# Antibody Fv substitutions at a pseudoazurin interface

The target was pseudoazurin from Campylobacterales.

Target sequence: MTTKNLLALAFLAACSLAFAKDYEIKMLNKGAEGPMVFEPAFVHIQPGDTITFVATDPTHNARSVVIPAGAEKFQTPQTMMRNKGEKFTIKPNKEGVYVYECIPHTPMGMVGIFQVGKATNAAAINDGIFKQPKAKERLNKYIQQIKK

Starting Fv, numbered sequentially along each chain: VH: DVQLQESGPSLVKPSQTLSLTCSVTGDTDFSGIWSWIRKFPGNRLEYMGYVFYDGDTRYNPSLKSRISITRDTSKNQYYLDLNSVTTEDTATYYCANLLEFYWGQGTLVTVSA VL: DIVLTQSPATLSVTPGNSVSLSCRASQSIGGFLHWYQQKSHESPRLLIKYTDMRESGIPSRFSGSGSGTDFTLSINSVETEDFGMYFCQQTDVYPTTFGGGTKLEIK

This is the structural model for those sequences.
Amino acid sequence: MTTKNLLALAFLAACSLAFAKDYEIKMLNKGAEGPMVFEPAFVHIQPGDTITFVATDPTHNARSVVIPAGAEKFQTPQTMMRNKGEKFTIKPNKEGVYVYECIPHTPMGMVGIFQVGKATNAAAINDGIFKQPKAKERLNKYIQQIKK
Amino acid sequence: DVQLQESGPSLVKPSQTLSLTCSVTGDTDFSGIWSWIRKFPGNRLEYMGYVFYDGDTRYNPSLKSRISITRDTSKNQYYLDLNSVTTEDTATYYCANLLEFYWGQGTLVTVSA
Amino acid sequence: DIVLTQSPATLSVTPGNSVSLSCRASQSIGGFLHWYQQKSHESPRLLIKYTDMRESGIPSRFSGSGSGTDFTLSINSVETEDFGMYFCQQTDVYPTTFGGGTKLEIK
Repeated sequence: MTTKNLLALAFLAACSLAFAKDYEIKMLNKGAEGPMVFEPAFVHIQPGDTITFVATDPTHNARSVVIPAGAEKFQTPQTMMRNKGEKFTIKPNKEGVYVYECIPHTPMGMVGIFQVGKATNAAAINDGIFKQPKAKERLNKYIQQIKK
Repeated sequence: DVQLQESGPSLVKPSQTLSLTCSVTGDTDFSGIWSWIRKFPGNRLEYMGYVFYDGDTRYNPSLKSRISITRDTSKNQYYLDLNSVTTEDTATYYCANLLEFYWGQGTLVTVSA
Repeated sequence: DIVLTQSPATLSVTPGNSVSLSCRASQSIGGFLHWYQQKSHESPRLLIKYTDMRESGIPSRFSGSGSGTDFTLSINSVETEDFGMYFCQQTDVYPTTFGGGTKLEIK
């Protein structure tokens, strides 16, 4: 192995360990897009990364609605997260697109997407996932951000 | 502070249309979902339906053929029309935002000849 | 529609004693169960939201518990202002539905 090959191999191993990231998603009564939002409403992460939901405003939740095959469903603890600044962390390792909602606020459009690695289930992701007009409108904006 | 106030007739004759207004005042962003609920003399509560701020509606299937809920966003008002009323429609009518748990004071409507 | 069955229909209690009011759902509603008090000629007053979250301004003698299909409103040391009607409401499945009520009255 040349010196460049040894450095590249060591760098790749260090990169996989050094670059695991946590992505915070704030649950807000009012954000840049309007009332009742997840911010950011779309994130693209890699396997090994984590998502942390933050009750920046309390009395919200996050429940998975569509997940890739073989992935685990998730929901934030209790019926609603109660305390300001309360956090809940998930590690969604299966590649694909995850659609989630705040159950009582979906009628106002409180929905989000995150993507882990490749969009393996992109064909299943459309605005028919929700019945509420505001949720459809917002979901369609976030669908455009899916990386193929 | 959000306040909801129902208004309309207190007496309606059978076969007529019951029409009520909900006036919303206070610090609201007007992007909510606004419901009508009624309470019968025997204390039974019945959800009637909602209008979304953009005009979309969803009605309780038990009332679908008789009910219309509409809005006027320039006045911040929401309206209930209940067609072909009978004495069984005698109730106290409330407007509400059930996502944020705001209730109006209620208005008693009596249906009698 | 989800049927909420409240029991008992009437509960007579001496002020100072503690009571429990039951609300049972015809299917699981998660934790999306809310409790109201309503006195004659008044709007429903929210007491407890989402099973056990006491609304701001509600006395600590009110508490909620339960899960799935079985829910309880507890009132420790009932006071004279607590007499009236109590309703449960579910918001898990459209349309939202209400229980038939429990009348809390002085013994």

All structures and binding effects here were computed, and would need confirming by experiment.

## Heavy-chain CDR-H2 and the light-chain aromatics

Step 1 combined heavy-chain p.Asp56Ser + light-chain p.Phe32Tyr. In the starting design, which served as the first template, Asp56 grazed target Pro133 and Phe32 lay against target Thr79 and Ile103. Predicted affinity fell, and neither substitution was kept. The variant could not be placed reliably on the target, so the cause remained unclear.

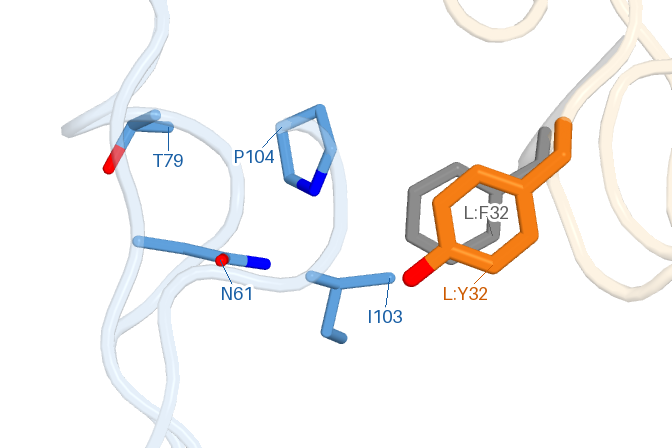
Light-chain p.Phe32Tyr, with the old side chain in gray, the new one in orange, and target Asn61, Thr79, Ile103 and Pro104 in blue. In every panel, a dashed line is a polar contact in that particular model; only those that persist from model to model count as bonds in the text.

Step 2 made heavy-chain p.Arg58Leu + p.Leu98Ser, at two positions without a consistent target contact. The variant outperformed the template in silico by a wide margin and replaced it. Leu58 rested against target Lys131 and Gln132, while Ser98 found no stable partner.

The Fv also shifted. Heavy-chain Ile33 met target Met108, heavy-chain Tyr50 took over target Pro107 from heavy-chain Phe52, and heavy-chain Asp54 formed a salt bridge with target Lys134, while light-chain Met53 left target Thr59. Replacing a positive charge near target lysines with a nonpolar side chain plausibly helped, although neither substitution was tested alone.

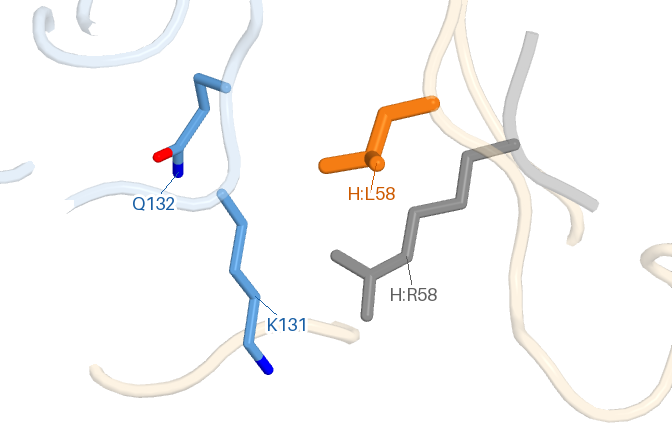
Heavy-chain p.Arg58Leu beside target Lys131 and Gln132.

Step 3 introduced light-chain p.Phe32Leu + p.Tyr50Asp. Phe32 touched target Thr79, Met80 and Ile103; Tyr50 touched target Thr79, Met80 and Pro104 and had a backbone hydrogen bond with target Arg82. Predicted affinity was essentially unchanged, and the template stayed. Leu32 retained Met80 and Ile103, Asp50 kept only the hydrogen bond, and light-chain Asp92 gained a backbone hydrogen bond with target Arg63. That bond may have offset the lost packing.

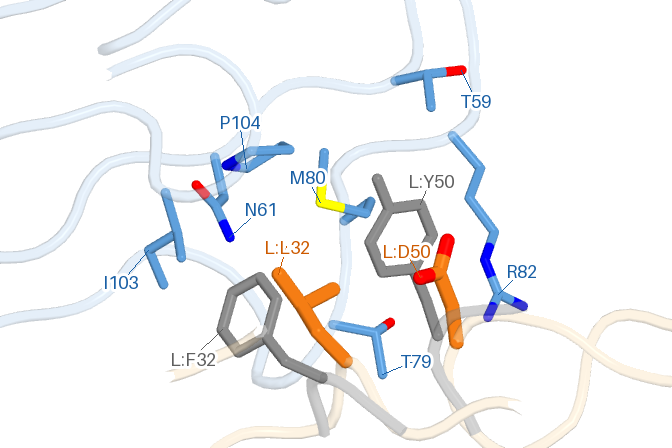
Light-chain p.Phe32Leu + p.Tyr50Asp among target residues including Thr79, Met80, Arg82, Ile103 and Pro104.

## Heavy-chain position 58, facing target Lys131 and Gln132

Step 4 paired heavy-chain p.Leu58Phe + light-chain p.Phe32Leu. Leu58 sat against target Lys131 and Gln132, and Phe32 against target Thr79, Met80 and Ile103. Predicted affinity fell sharply, and the pair was dropped. No dependable binding geometry emerged. Since Leu32 had been tolerated in step 3, albeit with another partner, the bulky ring at position 58 was the likelier cause.

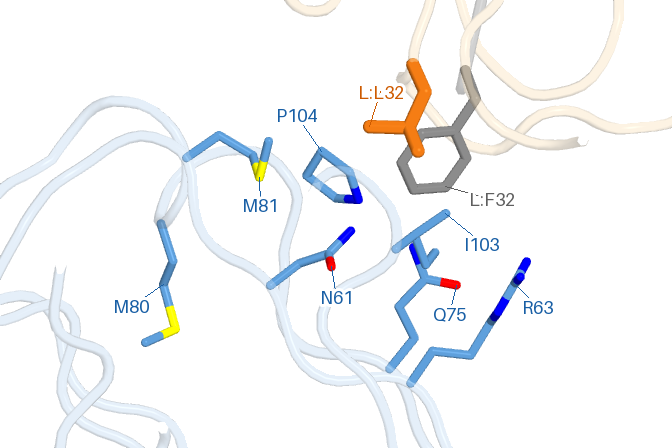
Light-chain p.Phe32Leu with nearby target residues, including Met80, Ile103 and Pro104.

Step 5 tried heavy-chain p.Leu58Gln + light-chain p.Met53Asn, changing the same leucine and a methionine that leaned on target Arg82. This variant greatly underperformed the template in silico and was set aside. Its placement was uncertain. Both substitutions made a nonpolar contact polar, so either could have cost packing.

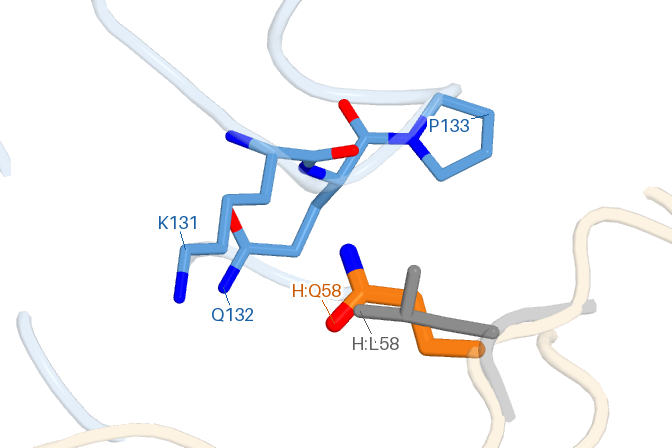
Heavy-chain p.Leu58Gln, overlaid on the template's pose, near target Lys131, Gln132 and Pro133.

In step 6, heavy-chain p.Leu58Asn alone altered the contact with target Lys131 and Gln132. A steep fall in predicted affinity followed, and leucine stayed. There was no reliable complex to inspect, but here the loss could be assigned to position 58. Leucine probably suited the aliphatic parts of those target side chains in both size and hydrophobicity, which would also fit the results with arginine, phenylalanine and glutamine.

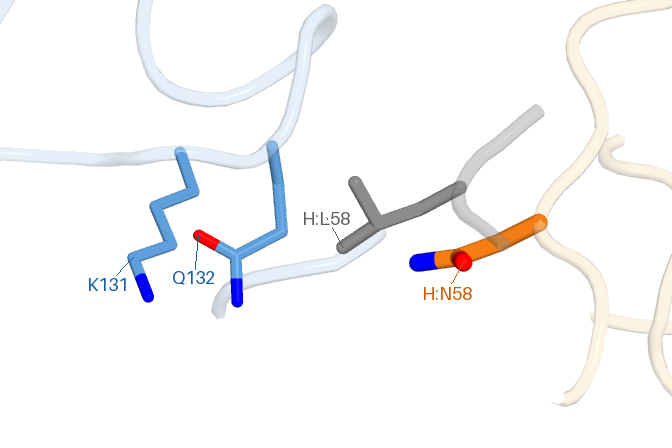
Heavy-chain p.Leu58Asn next to target Lys131 and Gln132.

## The CDR-H2 loop and light-chain CDR-L1 and CDR-L2

Step 7 was heavy-chain p.Asp56Phe. The aspartate lay against target Pro133, close to the like charge of target Glu137. Predicted affinity fell far below that of the template, which was retained. The variant had no well-defined pose. Any relief of charge repulsion was apparently outweighed, perhaps because a large ring fitted poorly in this loop.

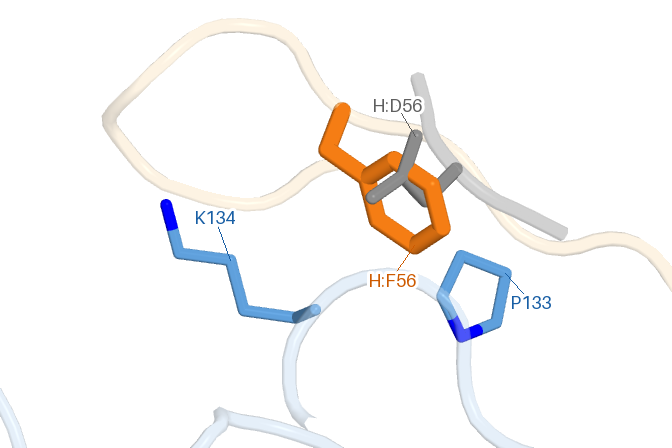
Heavy-chain p.Asp56Phe beside target Pro133 and Lys134.

Step 8 brought in heavy-chain p.Tyr53Asp + light-chain p.Gly31Arg. Tyr53 only brushed target Pro35, and Gly31 had similarly slight contact with target Thr79. The pair underperformed heavily in silico and was discarded. With no trustworthy complex, contacts could not explain the loss, though each substitution had added a charge and greatly changed side-chain size.

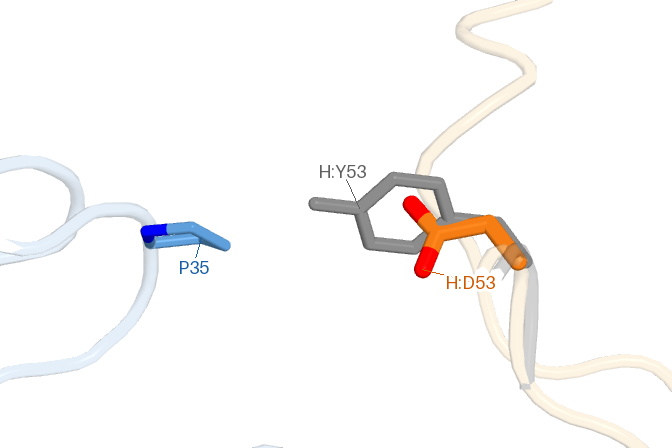
Heavy-chain p.Tyr53Asp, superimposed on the template's pose, with target Pro35.

Step 9 tested heavy-chain p.Thr57Ser + light-chain p.Asp52Asn. Thr57 just reached target Pro133, and Asp52 formed a salt bridge with target Arg82. In silico the variant was about level with the template, so it was not adopted. Ser57 kept the marginal contact, and Asn52 hydrogen-bonded to Arg82, suggesting that a neutral polar group could at least partly stand in for the charge.

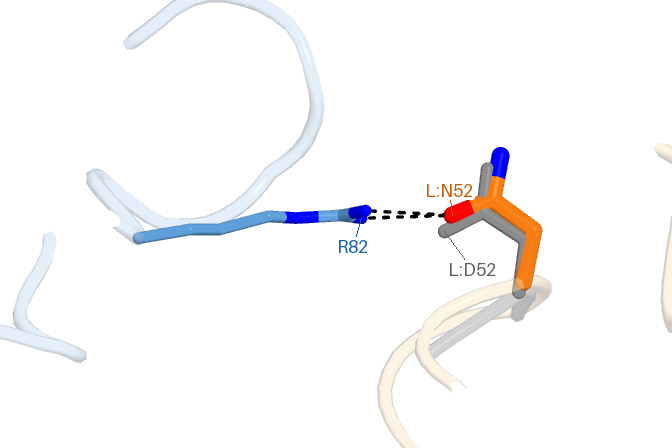
Light-chain p.Asp52Asn with target Arg82.

Step 10 joined heavy-chain p.Asp56Arg + light-chain p.Phe32Tyr. Asp56 touched target Pro133 near Glu137, while Phe32 covered target Thr79, Met80 and Ile103. Predicted affinity fell, leaving the template in place. Arg56 kept Pro133 and made a salt bridge with Glu137, but it also approached the positive target Lys134, whose salt bridge with heavy-chain Asp54 disappeared. Tyr32 kept Ile103 and hydrogen-bonded to target Asn61 and Gln75, but lost Thr79 and Met80. At either site, the new polar bonds may have been worth less than the contacts they displaced.

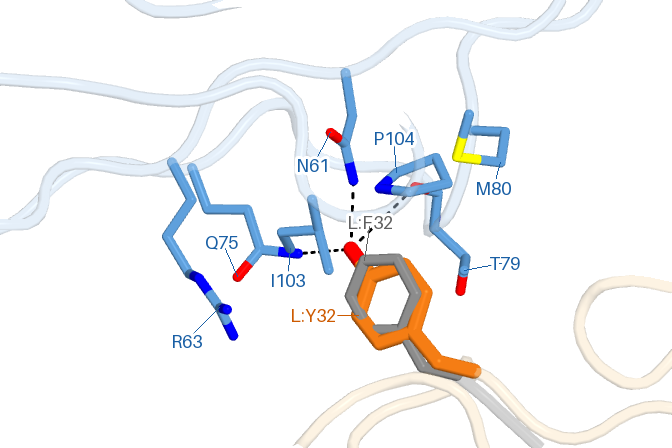
Light-chain p.Phe32Tyr amid target residues including Asn61, Gln75, Thr79, Met80 and Ile103.

Step 11 applied heavy-chain p.Tyr50Trp + light-chain p.Gly31Pro. This tyrosine rested on target Pro107, and the glycine skimmed target Thr79. The result was a large fall in predicted affinity, and both were rejected. No convincing pose was found. Tryptophan might have crowded Pro107, or proline might have strained the light-chain loop.

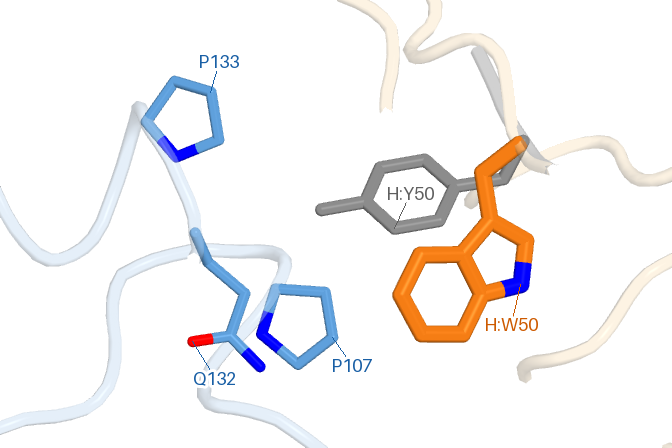
Heavy-chain p.Tyr50Trp, placed in the template's pose, near target Pro107, Gln132 and Pro133.

Step 12 took heavy-chain p.Thr57Ser alone, at the residue that glanced off target Pro133. Predicted affinity rose, and the variant became the template. Ser57 touched Pro133 just as lightly, and light-chain Tyr50 lost its contact with target Pro104, so the contacts did not explain the gain. Comparison with step 9 suggested that light-chain p.Asp52Asn had cancelled a benefit there.

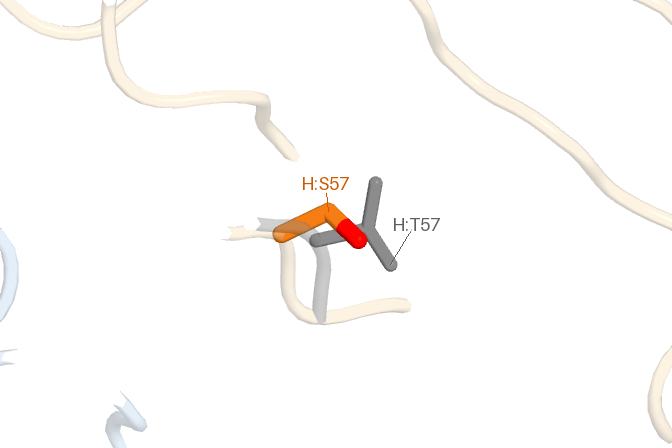
Heavy-chain p.Thr57Ser, with no target residue near enough to be drawn.

## Aromatic contacts around target Met80 and Met108

Step 13 made light-chain p.Tyr50Met. The tyrosine lay on target Thr79 and Met80 and shared a backbone hydrogen bond with target Arg82. The variant strongly underperformed in silico and was not carried forward. Met50 contacted only target Met81, and light-chain Phe32 lost Thr79. Aspartate had been tolerated here in step 3 while keeping the Arg82 bond, so losing that bond may have mattered more than losing the ring.

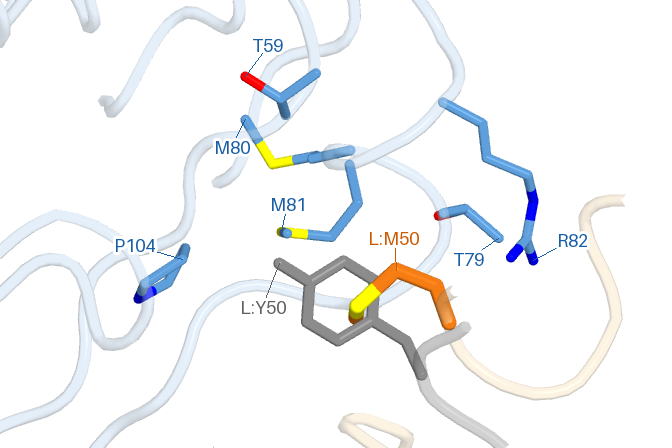
Light-chain p.Tyr50Met with target Thr59, Thr79, Met80, Met81, Arg82 and Pro104.

Step 14 combined heavy-chain p.Phe52Asp + light-chain p.Asp92Phe. Phe52 pressed against target Met108 and Lys134, and Asp92 had a salt bridge with target Arg63. The pair outperformed the template in silico and was kept. Heavy-chain Asp52 made only faint contact with target Pro107, Pro133 and Lys134, but neighboring Tyr53 now packed against Met108 and Lys134 and hydrogen-bonded to the Met108 backbone. Light-chain Phe92 lay against target Arg63 and Ile103. The gain could have come from the engagement of Tyr53, the new ring's packing, or both.

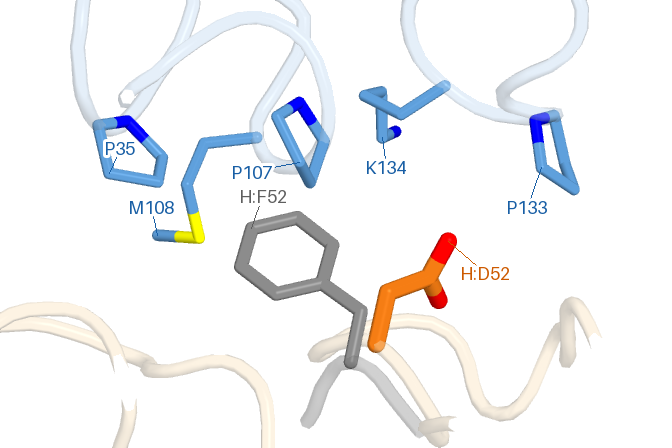
Heavy-chain p.Phe52Asp with target Pro35, Pro107, Met108, Pro133 and Lys134.

## The whole interface

The step 14 design was the best overall, with predicted affinity far above the start and a confidently modelled interface. It carried heavy-chain p.Phe52Asp + p.Thr57Ser + p.Arg58Leu + p.Leu98Ser and light-chain p.Asp92Phe.

Final Fv: VH: DVQLQESGPSLVKPSQTLSLTCSVTGDTDFSGIWSWIRKFPGNRLEYMGYVDYDGDSLYNPSLKSRISITRDTSKNQYYLDLNSVTTEDTATYYCANSLEFYWGQGTLVTVSA VL: DIVLTQSPATLSVTPGNSVSLSCRASQSIGGFLHWYQQKSHESPRLLIKYTDMRESGIPSRFSGSGSGTDFTLSINSVETEDFGMYFCQQTFVYPTTFGGGTKLEIK

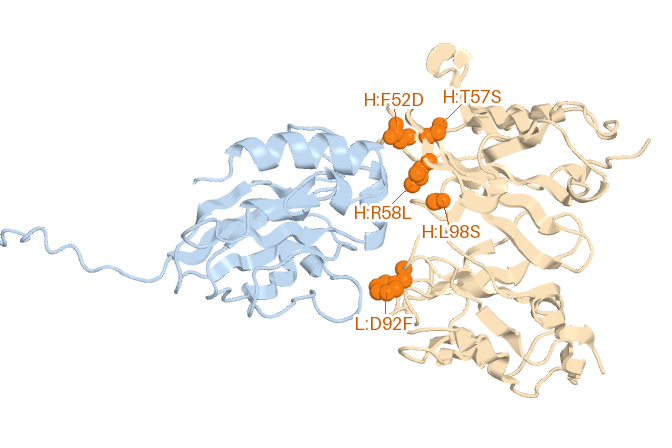
The final complex, with the target in pale blue, the Fv in pale orange and the substituted side chains as orange spheres.

The predictions favored nonpolar and aromatic cover of two target patches. Heavy-chain Ile33, Tyr50, Tyr53 and Leu99 surrounded target Pro107 and Met108. Light-chain Phe32, Tyr50 and Phe92 together covered target Thr79, Met80, Ile103 and Pro104, although the first two could be jointly replaced by leucine and aspartate. Acidic residues met the target's positive charges, with heavy-chain Asp54 at Lys134 and light-chain Asp52 at Arg82. Along target residues 131 to 133, the preferred heavy-chain residues were aspartate at 56, serine at 57 and a medium-sized, nonpolar leucine at 58.

Single substitutions argued against asparagine at heavy-chain 58, phenylalanine at heavy-chain 56 and methionine at light-chain 50. Evidence against tyrosine at light-chain 32, or replacing light-chain Gly31 or heavy-chain Tyr50 and Tyr53, came only from pairs. Overall, the predictions favored preserving close packing and the bonds to target Arg82 and Lys134 over adding polar contacts at their expense.